The target is a sterol-binding protein from a bacterium of the Terrabacteria group. The site is a largely helical, nonpolar surface near its C-terminus, and the binder is a 74-residue minibinder with three helices.

Target sequence: MATLEECQQAIDGLAQKIQESGDKSGLGERTLSCHVSDLDVTFHGTLRRGELVDVTTQPQPKAQIRFTATSDDLVAMVDGSLDMAKAWLTKRVKVEASMMDILKLKAML

Starting binder: SINEIKQKIIKKEFNKAKRRAKELYRRIKEEPDEEEEREFEAQYEKMLYLINEFAKVGGEEEAEELMKQFMGVQ

This is the structural model for those sequences.
Amino acid sequence: MATLEECQQAIDGLAQKIQESGDKSGLGERTLSCHVSDLDVTFHGTLRRGELVDVTTQPQPKAQIRFTATSDDLVAMVDGSLDMAKAWLTKRVKVEASMMDILKLKAML
Amino acid sequence: SINEIKQKIIKKEFNKAKRRAKELYRRIKEEPDEEEEREFEAQYEKMLYLINEFAKVGGEEEAEELMKQFMGVQ
């Protein structure tokens, strides 16, 4: 079980990773969320021009791209140690998004 | 076995959907079109449905491979 601070550090790392890759996807502005199920906290952010901005855990409107994961799986997802294919298939991670957006988001990373 | 036959049928349908999704993606990149984008979404959702069906007939490890292909369609 990771702490809230460890999850925040993972999100900060994701933001840096996105910035380093640049905007190669053609994905427009999108709101994102990740509900951390074991901490009962939702991280929100806005993906805009290859940056992840306005990151907050305060309540926000329903995001366009929504993930649900445990705290450990969020950290593993961001640091690249989580097998995303297996996690999605076994329902360890929930993904609610259009398939075009998923492909575009994957291309950024 | 019956499950092996089901796996082959599902994999054939998955590959068909994958080929169509790849063609649609190429076309959409050159000239955006709402109808083709809707069909792309439908083909991709069909791929996900077929992966889940494949896992049910005893192909968990192979379903992971199909999921990796699903996530990497370009």
């Amino acid at each position: 079980m990771a702490t809230l601070e460890e999850c925040q550090q993972a999100i900060d790392g994701l933001a840096q990773k996105i910035q380093e890759s640049g905007d190669k996807s053609g994905l427009g502005e999108r709101t994102l969320s990740c509900h951390v199920s074991d901490l009962d906290v939702t991280f929100h952010g806005t993906l805009r021009r290859g940056e992840l901005v306005d990151v907050t855990t305060q309540p926000q409107p329903k995001a366009q791209i929504r993930f649900t994961a445990t705290s450990d799986d969020l950290v593993a997802m961001v640091d690249g140690s989580l097998d995303m294919a297996k996690a999605w298939l076994t329902k360890r991670v929930k993904v609610e998004a259009s398939m075009m957006d998923i492909l575009k988001l994957k291309a950024m990373l | 076995s019956i499950n092996e036959i089901k796996q082959k049928i599902i994999k054939k349908e998955f590959n068909k959907a994958k080929r169509r999704a790849k063609e649609l993606y190429r076309r959409i990149k050159e000239e955006p079109d709402e109808e083709e984008e809707r069909e792309f979404e439908a083909q991709y959702e069909k791929m996900l449905y077929l992966i889940n069906e494949f896992a049910k007939v005893g192909g968990e490890e192979e379903a992971e491979e199909l999921m990796k292909q699903f996530m990497g369609v370009q």

At the start, binder helices 1 and 2 face target S98, M99, M100 and L103. Helix 3 lies across target M84, A85, W88 and L89, beside the charged D83 and K86. All structures and binding effects here are computed, with nothing measured by experiment.

Each trial makes swaps in the reference, the best binder so far, and is judged against it. Residues named with numbers up to 74 are the binder's, and higher numbers are the target's.

## Trial 1

Would Y44L+I51A hurt the binder's grip on the target?

Prediction: Yes, it would weaken binding. In the reference, Y44 on helix 2 rests against target M99 and L103, while I51 grazes L89. The variant cannot be placed reliably, so its contacts are unknown. Both swaps remove bulk, but neither can be blamed alone. The starting binder remains the reference.

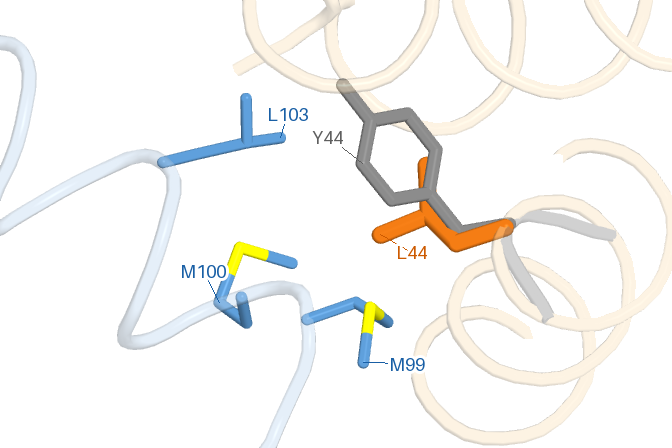
Y44L overlaid on the reference pose, with the old side chain gray, the new one orange and target M99, M100 and L103 blue. The close-ups each come from a single predicted structure, whose polar contacts are dashed; the text counts only contacts that most of the models share.

## Trial 2

Is the E64V+F70L variant a stronger binder than the reference?

Prediction: Yes, far stronger. On helix 3, E64 holds a negative charge near target D83. Valine removes that charge, keeps the contact with K86 and reaches L89, while binder K68 gains a salt bridge to D83. L70 retains the phenylalanine's contact with W88 but loses M99. Relief of charge repulsion is a plausible cause, though the swaps are not separated. Both carry forward.

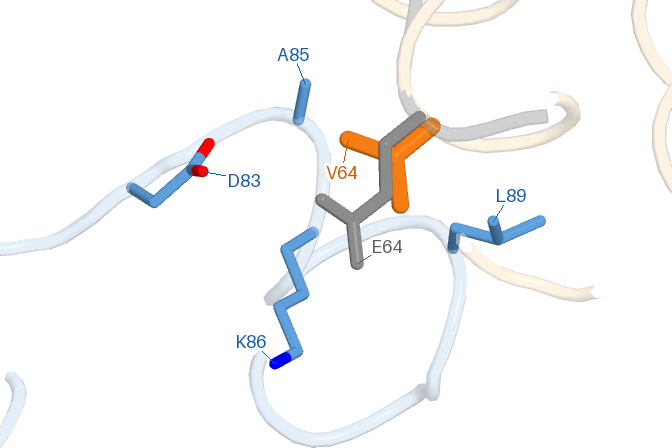
E64V beside target D83, A85, K86 and L89.

## Trial 3

Will the target be bound less tightly after E41W+L48F?

Prediction: Yes, much less tightly. E41 on helix 2 lies against target S98 and M99 and hydrogen-bonds to the backbone of M99 and M100, whereas L48 has no steady partner. No dependable pose emerges, but tryptophan probably cannot replace a carboxylate that accepts backbone hydrogen bonds. Neither swap is kept.

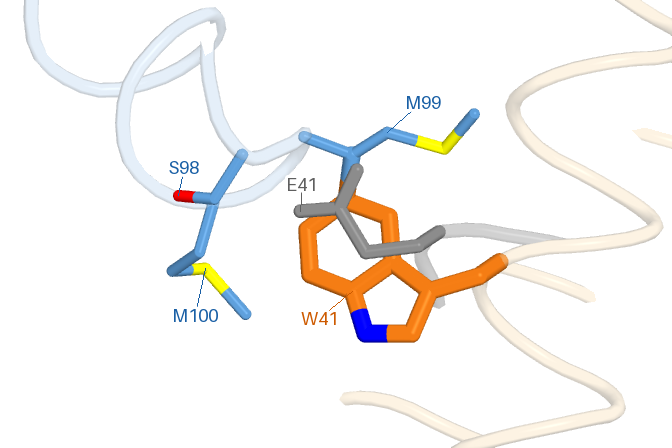
E41W with target S98, M99 and M100.

## Trial 4

What is the binding consequence of I28M+L48W?

Prediction: Greatly reduced binding. W48 reaches target W88 and L89, which the leucine does not, but M28 on helix 1 only brushes M100, where isoleucine sits snugly. Binder Y25, F40 and M67 also lose contact with M100, M99 and L89, respectively. The new contacts seem to come at the expense of the wider fit, and the reference stands.

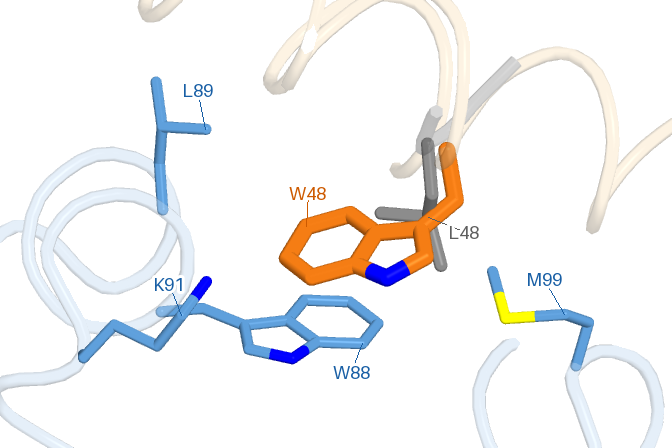
L48W near target W88, L89, K91 and M99.

## Trial 5

What is the verdict on N52F+K68R: tighter, looser or the same binding?

Prediction: About the same. F52 on helix 2 settles against target L89, which asparagine only skims. R68 on helix 3 keeps the lysine's salt bridge to D83 and contact with A85, suggesting that either positive side chain can serve. The pair is not adopted.

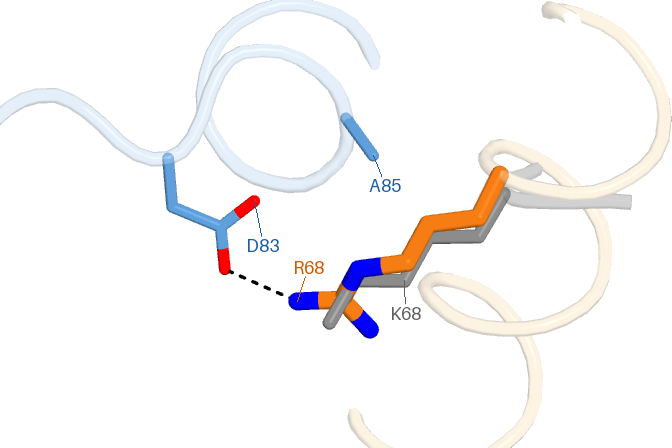
K68R beside target D83 and A85.

## Trial 6

Would I51A+G59P hurt the binder's grip?

Prediction: No, it would improve it. Position 51 only grazes target L89 before and after, and loop position 59 has no steady target contact in either form. Elsewhere, binder N52 gains a hydrogen bond to K91 and E60 a salt bridge to K86, while the K68 bridge to D83 is lost. Proline may stiffen the loop and reposition its neighbours, but the alanine could also contribute. Both swaps join the reference.

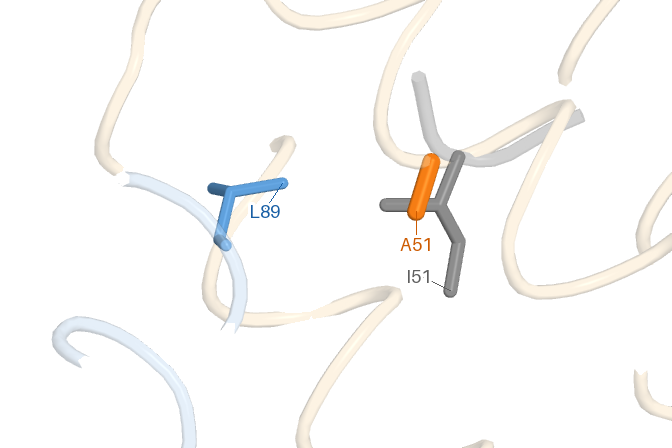
I51A near target L89.

## Trial 7

Is I28K+G72S a stronger binder than the reference?

Prediction: No, far weaker. K28 still lies against target M100, but brings a charge to a nonpolar contact, which may be costly. Position 72 on helix 3 trades a faint touch on K106 for one on L103. Binder M71 loses M84, although K68 regains its bridge to D83. Both swaps are dropped.

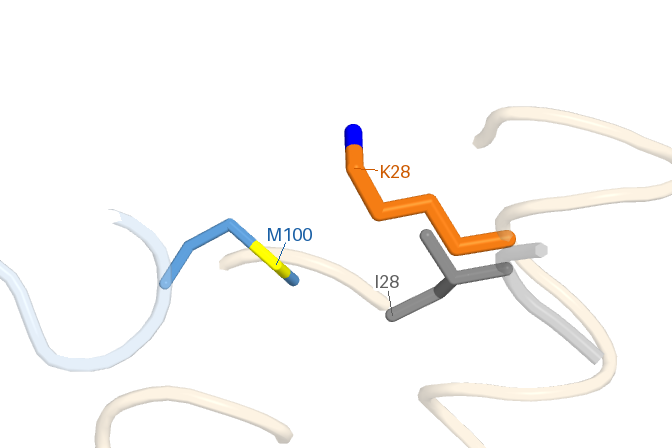
I28K beside target M100.

## Trial 8

Will the target be bound less tightly after Y25H+Y44K?

Prediction: Yes, far less tightly. Y25 on helix 1 covers target M100, and Y44 covers M99 and L103. The variant's placement is uncertain, but more polar side chains, particularly a charged lysine, probably suit this greasy patch poorly. The reference is unchanged.

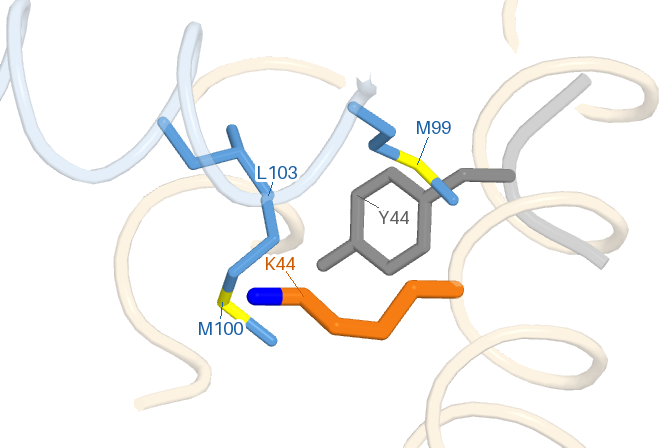
Y44K with target M99, M100 and L103.

## Trial 9

How does A63Y+V64H affect binding?

Prediction: Sharply reduced binding. On helix 3, A63 lightly touches target L89 and V64 leans on K86. The variant has no trustworthy pose, so crowding by the adjacent rings is only a possible explanation. Neither swap carries forward.

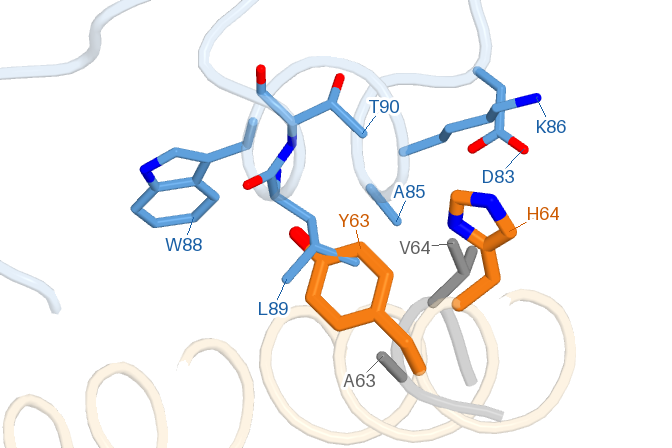
A63Y+V64H overlaid on the reference pose, with target D83, A85, K86, W88, L89 and T90.

## Trial 10

Does E41G+K68A give tighter, looser or the same binding?

Prediction: Much looser. Glycine gives up the glutamate's hydrogen bonds to the backbone of target M99 and M100, leaving only a trace of contact with M99. A68 scarcely reaches A85, where the lysine rests. Losing the hydrogen bonds is a likely cause, though both truncations may matter. The reference stays.

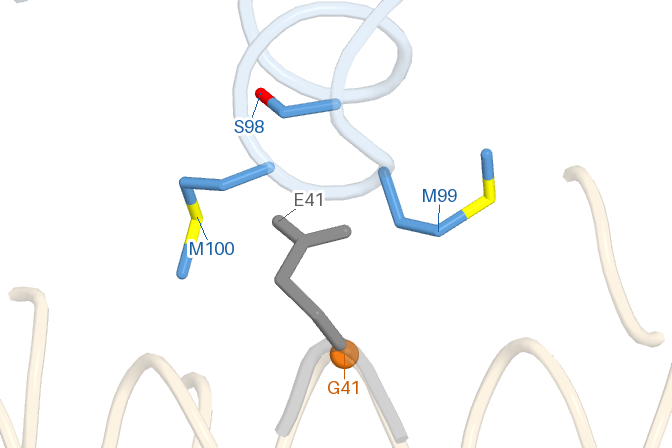
E41G beside target S98, M99 and M100.

## Trial 11

Would E41D hurt the binder's grip?

Prediction: Yes, it would weaken binding greatly. Aspartate keeps the charge and the hydrogen bonds to the backbone of target M99 and M100, yet no longer nestles against S98 and M99. This lone swap suggests that glutamate's extra methylene matters, letting it make those bonds while fitting the surrounding surface. E41 is retained.

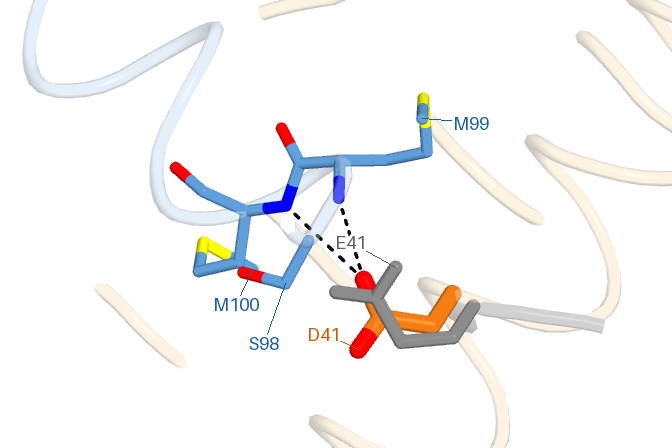
E41D beside target S98, M99 and M100.

## Trial 12

Is the Y44L variant a stronger binder than the reference?

Prediction: Yes, stronger. Leucine keeps the tyrosine's contacts with target M99 and L103, and its compact, wholly nonpolar side chain may fit them better. Binder K68 recovers its bridge to D83, while Y25 loses M100 and M71 loses M84. Y44L enters the reference, which now contains both swaps from trial 1. Their effect evidently depends on the background, which here includes E64V, F70L and G59P.

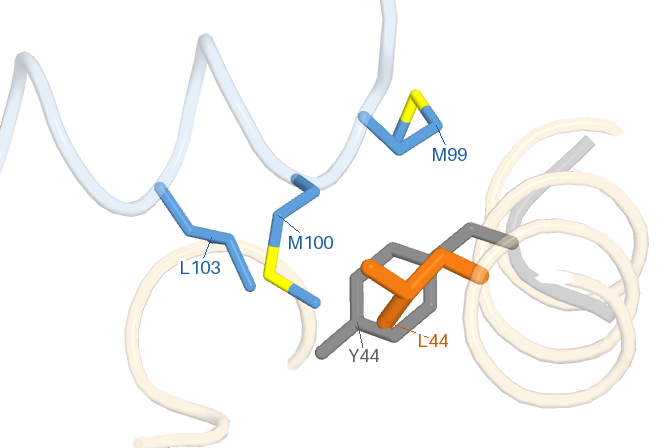
Y44L with target M99, M100 and L103.

## Trial 13

Will the target be bound less tightly after M67I+Q74S?

Prediction: No, about equally tightly. On helix 3, I67 meets target A85, W88 and L89 just as methionine does, consistent with one nonpolar side chain standing in for another. Terminal position 74 stays marginal near L103. Binder A63 gains L89 and L70 loses W88. The reference is kept.

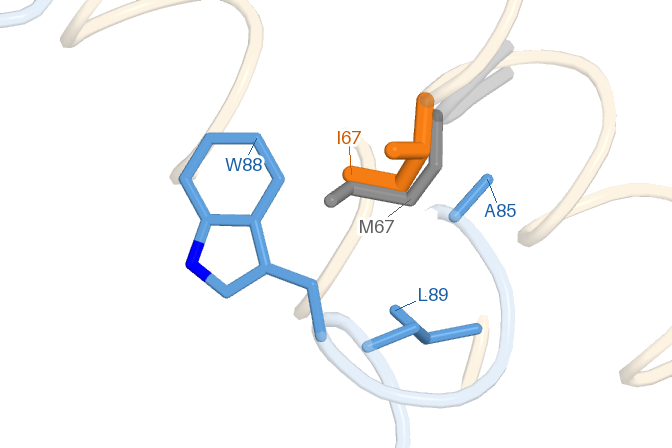
M67I among target A85, W88 and L89.

## Trial 14

What is the binding consequence of I28Y+A63I?

Prediction: Greatly reduced binding. In the reference, I28 has only glancing contact with target M100, as does A63 with L89. Both swaps add bulk where there may be little room, but without a reliable pose the contacts cannot settle the cause. Neither is kept.

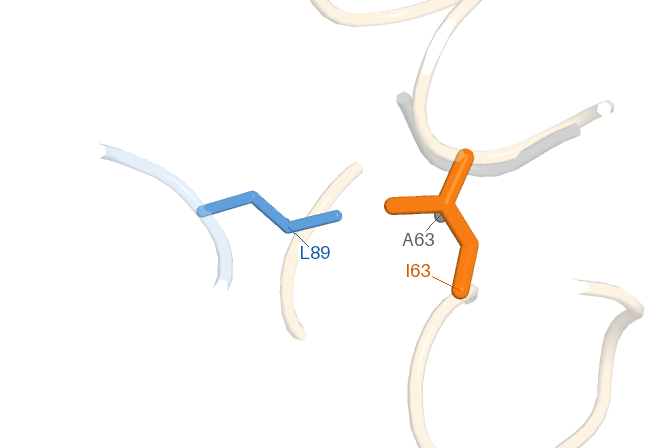
A63I overlaid on the reference pose near target L89.

## Trial 15

What is the verdict on V64A: tighter, looser or the same binding?

Prediction: Much looser. Alanine still meets target K86, and binder E60 gains contact with T90 and E61 a salt bridge to K86. However, E41 loses S98 and L70 loses W88. Valine's branched bulk may help seat the binder, so simply lacking a negative charge here appears insufficient. V64 stays.

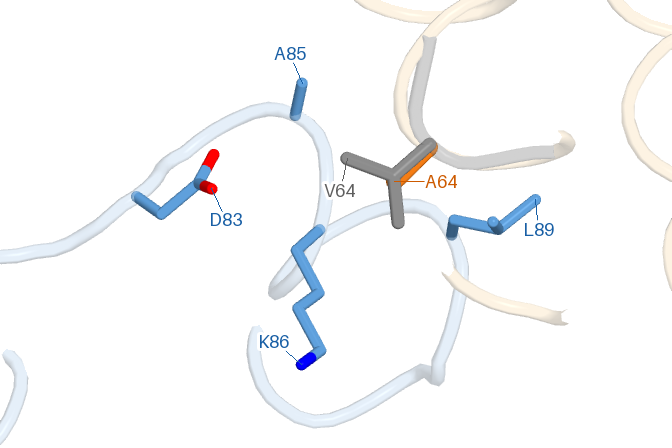
V64A beside target D83, A85, K86 and L89.

## Trial 16

Would E45R+N52S hurt the binder's grip?

Prediction: No, binding should hold steady. On helix 2, E45 only brushes target M99, whereas arginine lies against it and hydrogen-bonds to the backbone of A97. Position 52 remains peripheral, near L89. Binder Y25 regains M100, but E41 loses its hydrogen bond to M100 and L70 loses W88. Gains and losses may cancel, and the reference stands.

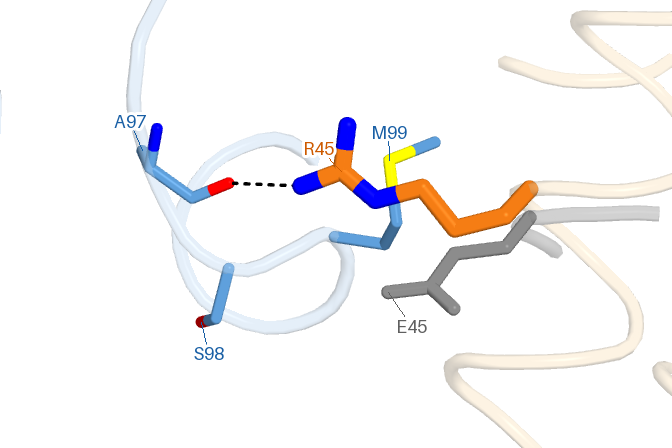
E45R with target A97, S98 and M99.

## Trial 17

Is Y25M+F40A a stronger binder than the reference?

Prediction: Yes, stronger. Y25 has no steady target contact in the reference, while F40 on helix 2 covers target M100 and L103. Alanine largely vacates that surface, and M25 takes it over. Binder L44 gains M100, M71 gains M84 and V73 gains L103, though L70 loses W88. Removing the ring may make room for the flexible methionine, but neither swap is tested alone. Both carry forward.

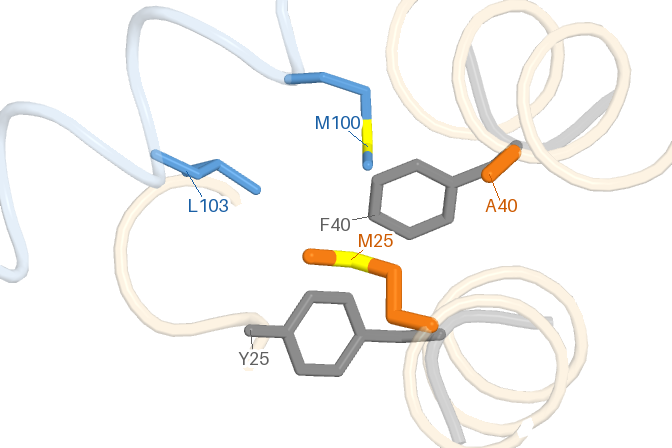
Y25M+F40A beside target M100 and L103.

## Trial 18

Will the target be bound less tightly after L48Y?

Prediction: No, about equally tightly. L48 now rests on target W88, and tyrosine keeps that contact while adding M99. Binder L70 shifts from M99 to W88, so the same surface seems merely to be shared differently. A ring is tolerated here in this background, but the swap is not adopted.

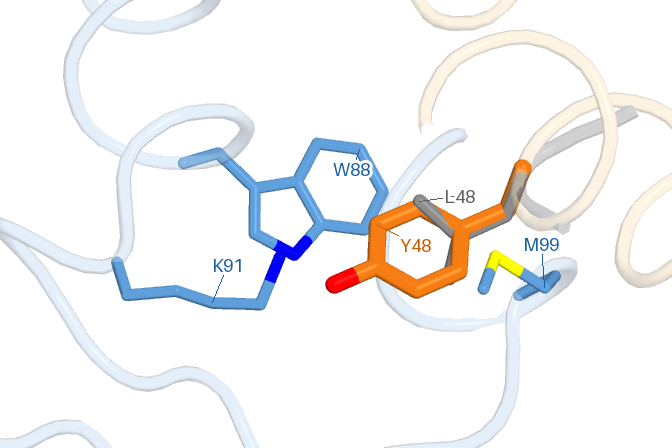
L48Y near target W88, K91 and M99.

## What the target wants

The best design overall comes from trial 17. It carries Y25M+F40A+Y44L+I51A+G59P+E64V+F70L, has a confidently modelled interface and is predicted to bind far better than the start.

Final binder: SINEIKQKIIKKEFNKAKRRAKELMRRIKEEPDEEEEREAEAQLEKMLYLANEFAKVGPEEEAVELMKQLMGVQ

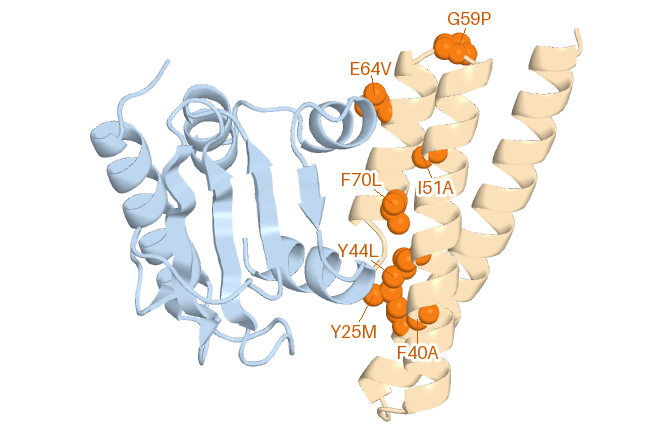
The whole final complex, with the target pale blue, the binder pale orange and side chains that differ from the start as orange spheres.

The predictions favor a polar anchor flanked by well-fitted nonpolar side chains. The anchor is binder E41, which reaches the backbone of target M99 and M100, and even aspartate is a poor substitute. Around target M99, M100 and L103, they favor leucine at 44 and methionine at 25 paired with a small residue at 40, supported by L70 and V73.

Along helix 3, nonpolar M67 and M71 cover the patch around target A85 and W88, helped by L48 from helix 2. Valine is the preferred residue of those tried at 64. At the edge, binder E60 and K68 complement target K86 and D83.

The predictions argue against shortening or replacing E41 and against shrinking V64. With less certainty, because those swaps come in pairs, they also disfavor a negative charge beside target D83, lysine at binder 28 or 44, and bulky residues at 28 or 63. An added contact does not by itself improve predicted binding, so each should be weighed against what the rest of the interface gives up.